Side-chain edits at the interface of a minibinder with GloC

The surface covered by the binder was a patch of loops and adjoining helical residues on the hydroxyacylglutathione hydrolase GloC from Bacteroidota. It combined aromatic and other nonpolar groups with several polar and charged side chains. All structures and outcomes described here came from computation, and no affinity was measured.

Target sequence: MLKIKAFAFNPFQENTYVLHDETKECVIIDPGCFDTSEKLELTDFIAVNGLKPVKLLNTHCHIDHVLGNAYCKRNFGIELYAHKKDEPALRAVKAYASNYGFAGYEESEIDHYIDEGDVVQFGSTNLDVLFVPGHAPGHVAFYHADTKQLIGGDVLFRQSVGRTDLPGGDHNTLIKSIHEKLFTLNDDVEVFPGHGETTTIGYEKVYNPFCGLKR

Starting sequence of the 73-residue minibinder: RKKAIIFSLLMFYLGQHGAPPEDAEEKIKEALKNVDLDDPESIEKFVEEIAEEFPGIFSKENLRKIVKFVLSQ

Structure prediction before any mutation:
């Protein structure tokens, strides 16, 4: 059975996820760890639980989601999977990281491109890749159909949506992604966002002031 | 320099929470002018002021983490 561990890292309180199953294989999604203590917190959890990291995933490549990419690749010997359209965003981070206090930022590279309809496999678990642009041009979500759990990144939040004012963002595209890719999922699907608390598709259809369905 | 980084982090954080209050930038700039980053009591007063100005967006705990992060640079 799929288990999800969340860590809130960096000054942006970015949710880093470790997904693991009964095989002990795991994937690390959007590692926001920057400080040594954050890196150790992630590494200690993996070690204490006997987990075997096999892939590194990014939902999108904004700074807060990629701060720990290089560390995870080096420390666990794993490769990065992300959408091709966010590669420019990933490469841009080094140019502005110091403005937010991340002067020690280590650049990382995408090893494998993923896109709509791909499957990311680890242990006995399959994650469906959904392409959901708008917050970022290469934004993907990872959906586990068997447990109805979605790693949604910065697309759909509890009573909010991702910002669209950063380079490559587009509000109309974001709303379209939510309606066509997320709101078509079962209402019971639990959304694990890039920031803040979990929500459900059904709840946001009713109560989200930005993308909710009018009755 | 450190104040500029704090400013950038706070403004980025506000942008993630939708439409910030109309005068958010001016309020943050004014609070940063008045804080003495070498004085822990001044820092705590700054944290309390920002948390009160932006309820539901900044918690005191998160603000303390932001300041601590910048001061550790």
């Amino acid at each position: 059975m799929l288990k999800i561990k969340a860590f809130a890292f960096n000054p942006f309180q970015e949710n880093t996820y470790v997904l693991h199953d009964e095989t002990k294989e795991c994937v690390i999604i959007d590692p926001g760890c920057f400080d040594t203590s954050e890196k150790l917190e992630l590494t200690d959890f993996i070690a204490v639980n006997g987990l075997k990291p096999v892939k590194l995933l990014n939902t999108h490549c904004h700074i807060d989601h990629v701060l720990g990419n290089a560390y995870c690749k080096r420390n666990f010997g794993i490769e990065l999977y992300a959408h091709k359209k966010d590669e420019p965003a990933l490469r841009a981070v080094k140019a502005y990281a110091s403005n937010y206090g991340f002067a020690g930022y280590e650049e990382s590279e995408i090893d494998h491109y993923i896109d709509e309809g791909d499957v990311v496999q680890f242990g006995s678990t399959n994650l469906d890749v959904l392409f959901v642009p708008g917050h970022a041009p290469g934004h993907v979500a990872f959906y586990h159909a068997d447990t109805k759990q979605l790693i949604g990144g910065d697309v759909l939040f509890r009573q909010s949506v991702g910002r669209t004012d950063l380079p490559g963002g587009d509000h109309n595209t974001l709303i379209k992604s939510i309606h066509e890719k997320l709101f078509t999922l079962n209402d019971d699907v639990e959304v694990f966002p890039g920031h803040g608390e979990t929500t459900t598709i059904g709840y946001e259809k009713v109560y989200n002031p930005f993308c909710g369905l009018k009755r | 320099r450190k104040k500029a980084i704090i400013f950038s982090l706070l403004m980025f954080y506000l942008g993630q929470h939708g439409a910030p209050p109309e005068d958010a930038e001016e309020k943050i700039k004014e609070a940063l002018k008045n804080v003495d980053l070498d004085d822990p009591e001044s820092i705590e007063k700054f944290v309390e002021e920002i948390a009160e100005e932006f309820p539901g967006i900044f918690s005191k705990e998160n603000l303390r983490k932001i300041v601590k992060f910048v001061l550790s640079q």

In the starting model, helix 1 of the binder laid I5, S8, L9, F12 and Y13 across target P11, F12, Y100, G101 and L166. The backbone of binder F12 hydrogen-bonded to target R163, and binder Q16 to target H195. From helix 4, N62 met target Q13, I66 met target P11, and F69 rested against target P11, F34, G101 and F102. Each step edited the best design so far, termed the incumbent, and was judged against it.

(1) L9→I increased predicted affinity, and the variant became the incumbent. Isoleucine lay against the same target residues as leucine, namely P11, F12 and Y100, so the contacts alone did not explain the gain. Its branch, closer to the backbone, may have fitted this nonpolar patch more closely.

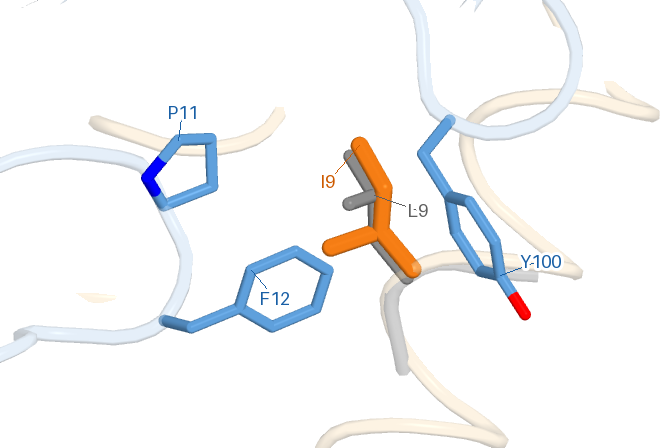
Binder edit L9→I, with the old side chain in gray, the new one in orange, and target P11, F12 and Y100 in blue. These views use one predicted model apiece and draw its polar contacts as dashes; the text counts only contacts that most of the models share.

(2) F69→D + Q73→F produced a large predicted loss and was discarded. Binder F69 had covered target P11, F34, D35, G101 and F102, whereas Q73 only grazed the surface. The variant could not be placed reliably on the target. Exchanging a ring for a carboxylate among nonpolar groups, and near acidic D35, was a plausible cause, although the edits were not separated.

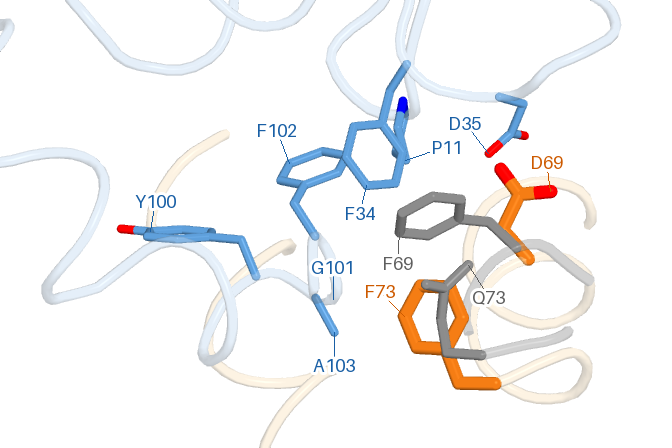
Binder edits F69→D + Q73→F, with target P11, F34, D35, G101 and F102.

(3) With Q16→D, predicted affinity was essentially unchanged, and the incumbent stood. Glutamine had hydrogen-bonded to target D64 and H195. Aspartate instead formed a salt bridge with target R163, but brought its negative charge close to D64. The new attraction may have been offset by that repulsion and the lost hydrogen bonds.

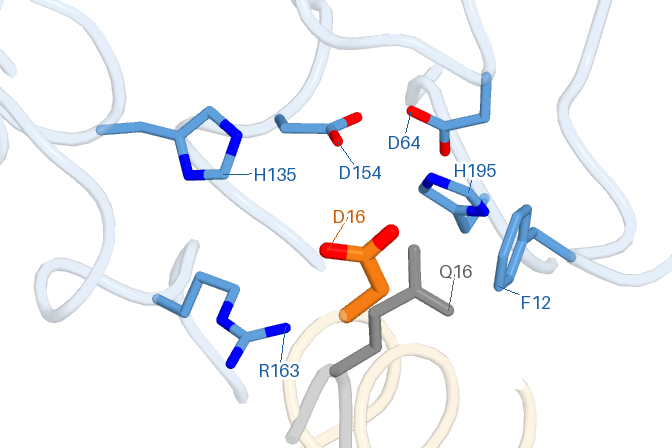
Binder edit Q16→D, with target D64, R163 and H195.

(4) S8→A + F12→I sharply decreased predicted affinity and was not retained. Both original residues had touched target Y100, and binder F12 had also reached target F12 and L166 while its backbone bonded to R163. No dependable model of the new complex emerged. Isoleucine may have been too small to span these residues, though the loss of the serine hydroxyl could also have mattered.

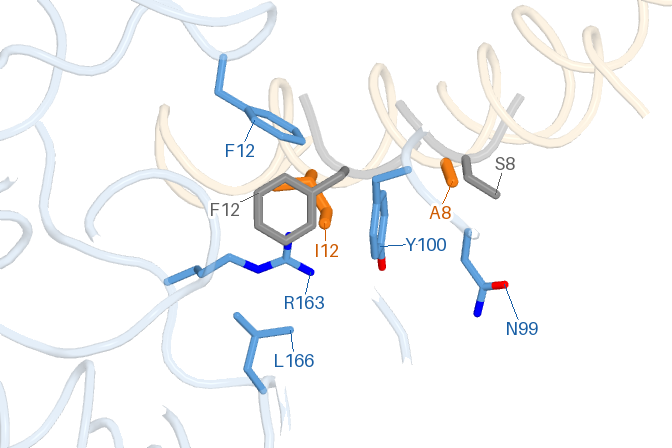
Binder edits S8→A + F12→I, with target F12, Y100, R163 and L166.

(5) The combination I5→T + I9→V + Y13→L + Q73→H gave a predicted loss and was set aside. Binder T5 and V9 both kept target Y100, but the former lost G101 and the latter P11 and F12. Binder L13 still met target F12, and H73 hydrogen-bonded to target D35, which binder F69 no longer contacted. Thinner packing along helix 1 probably outweighed the added bond.

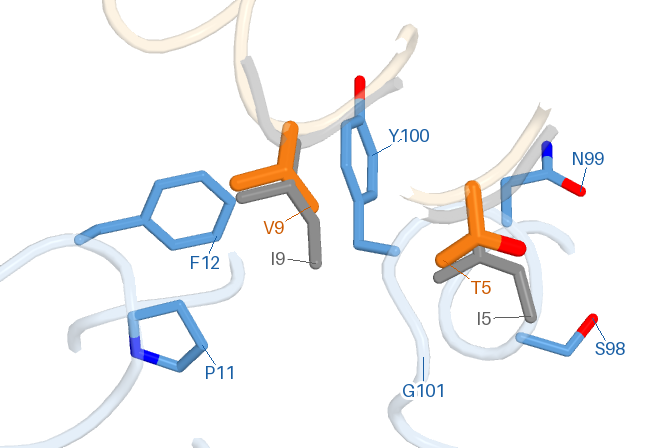
Binder edits I5→T + I9→V, with target P11, F12, Y100 and G101.

(6) A large predicted loss followed I9→V + F69→L, leaving the incumbent in place. Binder I9 and F69 had converged on target P11 from different helices, and the variant had no well-defined binding position. Both replacements were hydrophobic but smaller, suggesting that size or shape mattered at one or both sites.

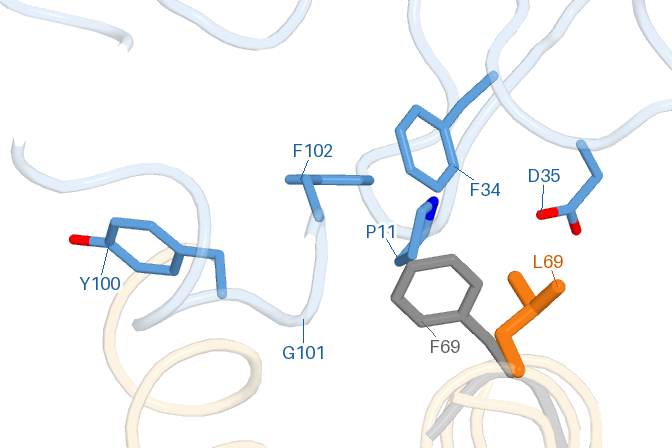
Binder edit F69→L, with the variant laid onto the earlier design's pose beside target P11, F34 and F102.

(7) I66→W decreased predicted affinity greatly and was rejected. Isoleucine had only brushed target P11, whereas tryptophan pressed against it and hydrogen-bonded to its backbone. Meanwhile, binder I9 lost contact with target F12. The bulky indole may have gained its own contacts at the cost of unsettling helix 1.

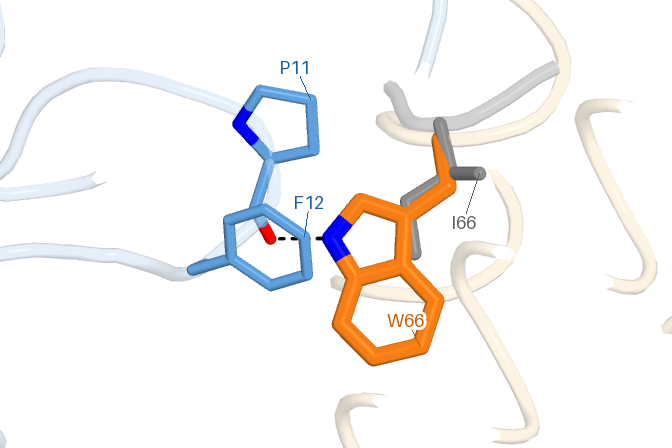
Binder edit I66→W, with target P11 and F12.

(8) For I9→F + G15→P, the predicted loss was large, and neither edit was kept. Binder F9 added target F102 to its partners, P15 leaned on target R163, and K65 gained a hydrogen bond to target Q13. However, binder F12 lost target L166, and binder F69 lost target D35. Proline, which lacks the amide hydrogen used in helical bonding, may have distorted helix 1, or the larger ring may have crowded the interface.

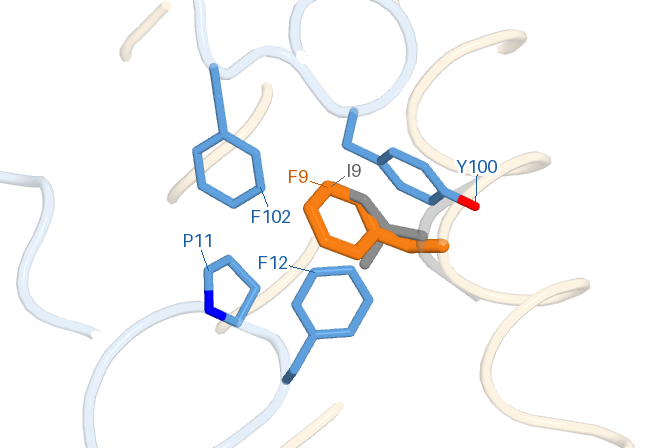
Binder edit I9→F, with target P11, F12, Y100 and F102.

(9) Q73→N made no appreciable difference to predicted affinity, so glutamine stayed. Either amide merely skimmed target F34, D35 and G101, consistent with a terminal residue that contributed little to the interface.

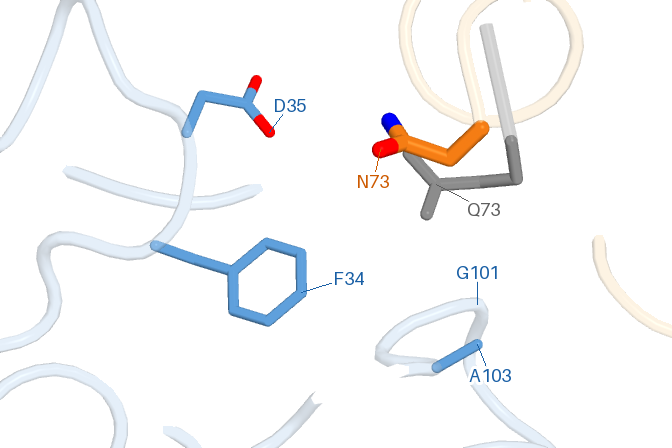
Binder edit Q73→N, with target F34, D35 and G101.

(10) After I5→N + F12→I + Q16→D + Q73→R, predicted affinity decreased steeply, and the incumbent remained. Binder N5 lost target Y100, while I12 gave up target L166 and the backbone bond to R163. Binder D16 touched target H195 but sat near acidic D64 and D154, without the salt bridge of step 3. Binder R73 settled against target G101. Reduced packing and uncompensated repulsion could both have contributed.

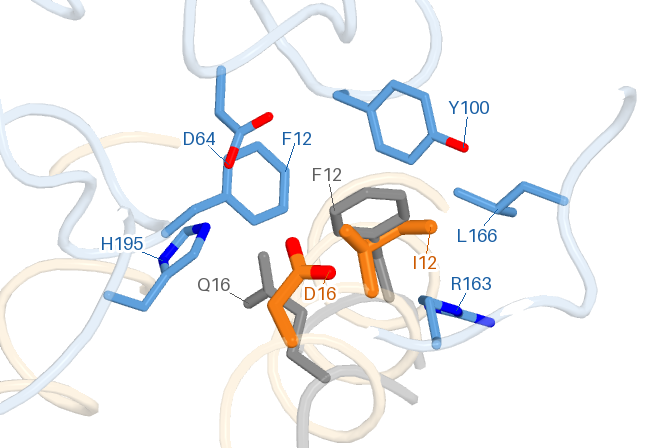
Binder edits F12→I + Q16→D, with target F12, D64, Y100, R163, L166 and H195.

(11) G15→Y brought a predicted loss and was dropped. Glycine had scarcely reached target R163, whereas tyrosine lay against it. This added contact did not explain the result, although there may have been too little room for a ring where helix 1 passed the arginine.

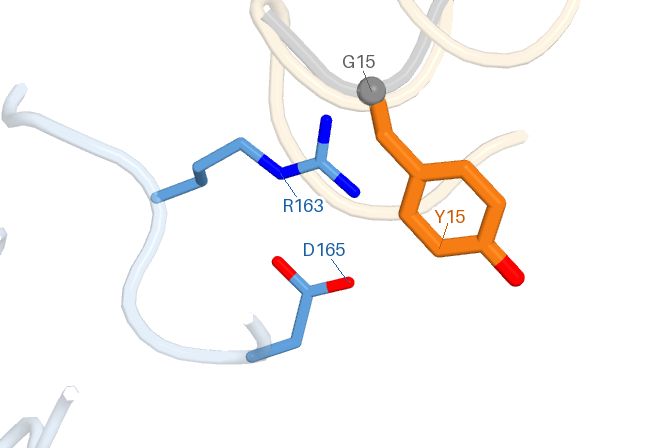
Binder edit G15→Y, with target R163 and D165.

(12) I9→M + F12→I led to a large decrease in predicted affinity and was not adopted. The original pair had jointly covered target F12 and Y100, and the variant's placement was too uncertain to assign contacts. Every variant carrying F12→I had now fared very poorly, which pointed to a need for an aromatic ring, although that edit was never made alone.

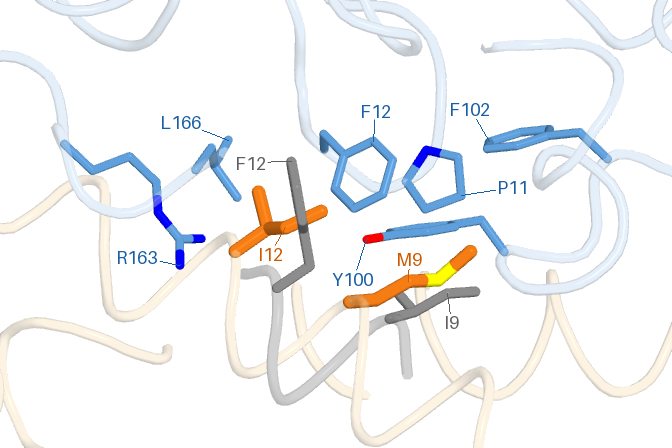
Binder edits I9→M + F12→I, with target P11, F12, Y100 and L166.

(13) With I5→E, predicted affinity decreased, and isoleucine was retained. Glutamate preserved the contact with target G101 but lost that with Y100. A charged side chain, which favors water, was probably a poorer partner for the tyrosine ring than a branched hydrocarbon.

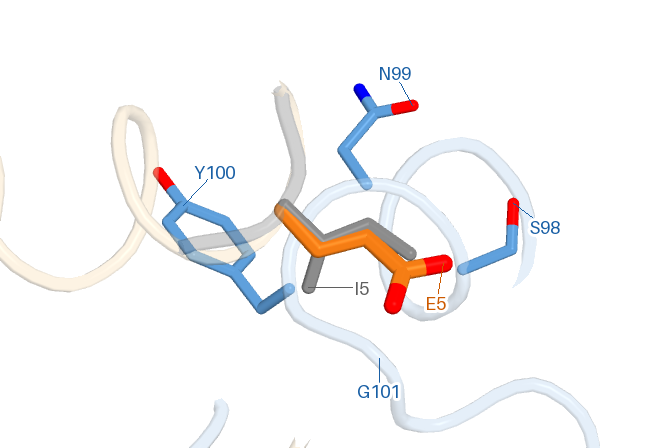
Binder edit I5→E, with target Y100 and G101.

(14) S8→N + G18→Q yielded a predicted gain, and both edits were carried forward. Binder N8 kept serine's contact with target Y100 and added a hydrogen bond to the backbone of N99. In a binder loop, where glycine had made no lasting contact, Q18 bonded to the backbone of target V161 and rested on F210. The backbone of binder G15 also gained a bond to target R163. The amides seemed to extend the interface without sacrificing its packing, but neither could be credited separately.

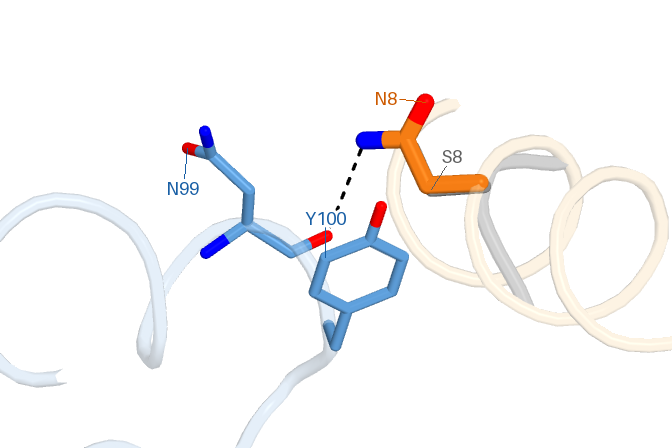
Binder edit S8→N, with target N99 and Y100.

(15) F12→W + G15→S + N62→T + I66→G decreased predicted affinity relative to the new incumbent and was discarded. Binder W12 added target I63 but lost its backbone bond to R163. Binder S15 kept its own backbone bond to that arginine and added packing and another hydrogen bond, while Q16 gained packing against target H195. On helix 4, T62 and G66 retained only glancing contact with the target's P11 and Q13 region. Looser packing there, or glycine's tendency to destabilize helices, may have outweighed the additions.

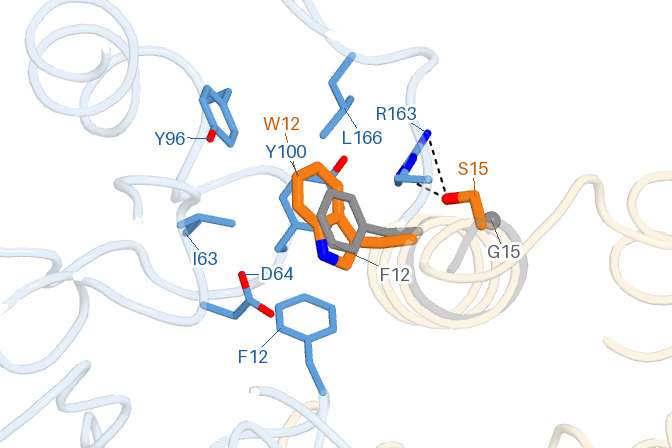
Binder edits F12→W + G15→S, with target F12, I63, Y100, R163 and L166.

(16) Made alone, F69→L resulted in a predicted loss, so phenylalanine stayed. Leucine held target P11 but no longer reached F34, D35, G101 or F102, and binder I5 shifted from target G101 to N99. This isolated edit suggested that the broad, flat ring bridged target loops that a smaller aliphatic group could not.

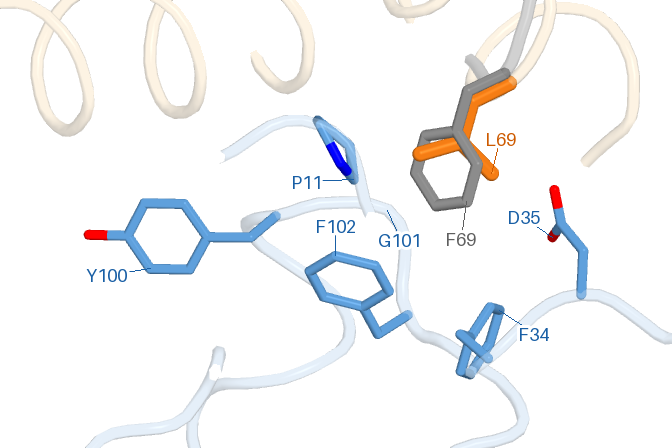
Binder edit F69→L, with target P11, F34, D35, G101 and F102.

(17) With R1→G + F12→Y + Y13→M + N62→E, predicted affinity increased, and the variant replaced the incumbent. Binder Y12 preserved the packing against target F12, Y100 and L166 and the backbone bond to R163, while M13 still met target F12. Binder position 1 had no persistent contact before or after, and E62 only grazed target Q13. Binder Q16 lost its bond to target H195, and I66 its packing against target P11. Since contacts were only preserved or weakened, they did not account for the gain.

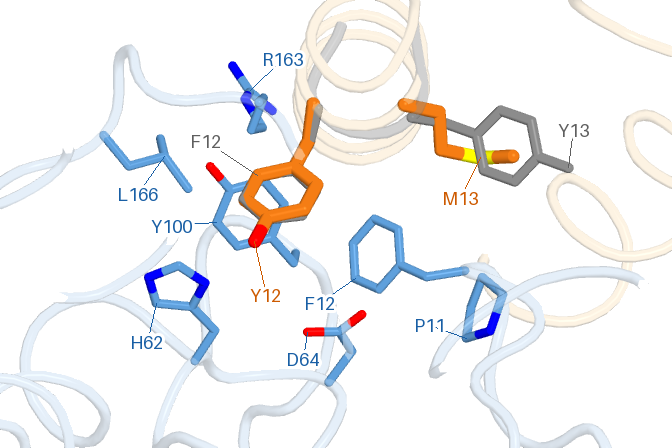
Binder edits F12→Y + Y13→M, with target F12, Y100, R163 and L166.

(18) I5→Y + G15→E + Q16→W + F69→I caused a large predicted loss and was rejected. In the incumbent, I5 and F69 had both contacted target G101 and neighboring aromatic residues, G15 had bonded to target R163, and Q16 had made only marginal contact. No reliable arrangement was found for the variant. Added bulk on helix 1 and removal of the ring on helix 4 were both possible causes.

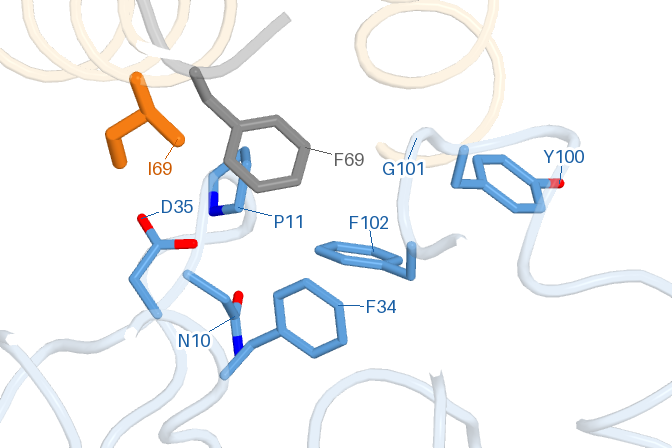
Binder edit F69→I, with target P11, F34, D35, G101 and F102.

The best design overall was that of step 17, which differed from the start by R1→G + S8→N + L9→I + F12→Y + Y13→M + G18→Q + N62→E. Its predicted gain over the starting design was large, and its interface was modelled with confidence.

Final sequence: GKKAIIFNILMYMLGQHQAPPEDAEEKIKEALKNVDLDDPESIEKFVEEIAEEFPGIFSKEELRKIVKFVLSQ

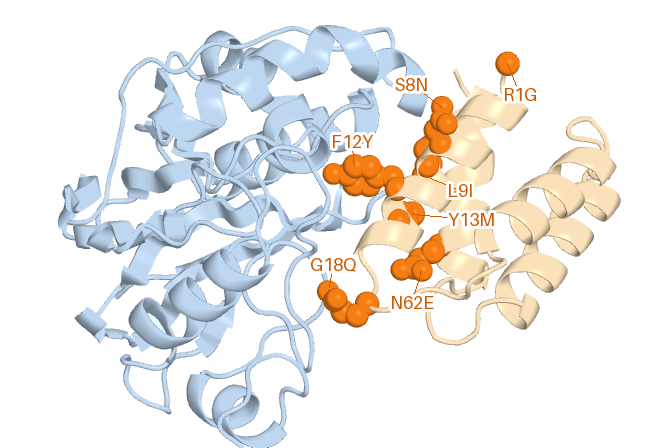
The whole final complex, with the target in pale blue, the binder in pale orange, and side chains that differ from the start as orange spheres.

Taken together, the predictions favored a binder that covered target P11, F12 and Y100 with closely fitted, largely nonpolar side chains. Single edits supported isoleucine at binder positions 5 and 9, and phenylalanine at 69, where the ring also reached target F34 and F102. Combined edits pointed, less directly, to tyrosine or phenylalanine at binder position 12 and showed that methionine was acceptable at 13. Around this core, the favored design used asparagine at 8 and glutamine at 18 to hydrogen-bond to the target backbone, and kept glycine at 15 beside target R163.

The predictions disfavored an acidic residue at binder position 5, a bulky ring at 15 or 66, and removal of the ring at 69. Isoleucine at 12, and valine, methionine or phenylalanine at 9, appeared only in losing combinations. Aspartate at 16, near target D64, and asparagine at 73 offered no advantage. Added contacts alone were a poor guide, since several variants that made them while giving up existing packing had lower predicted affinity.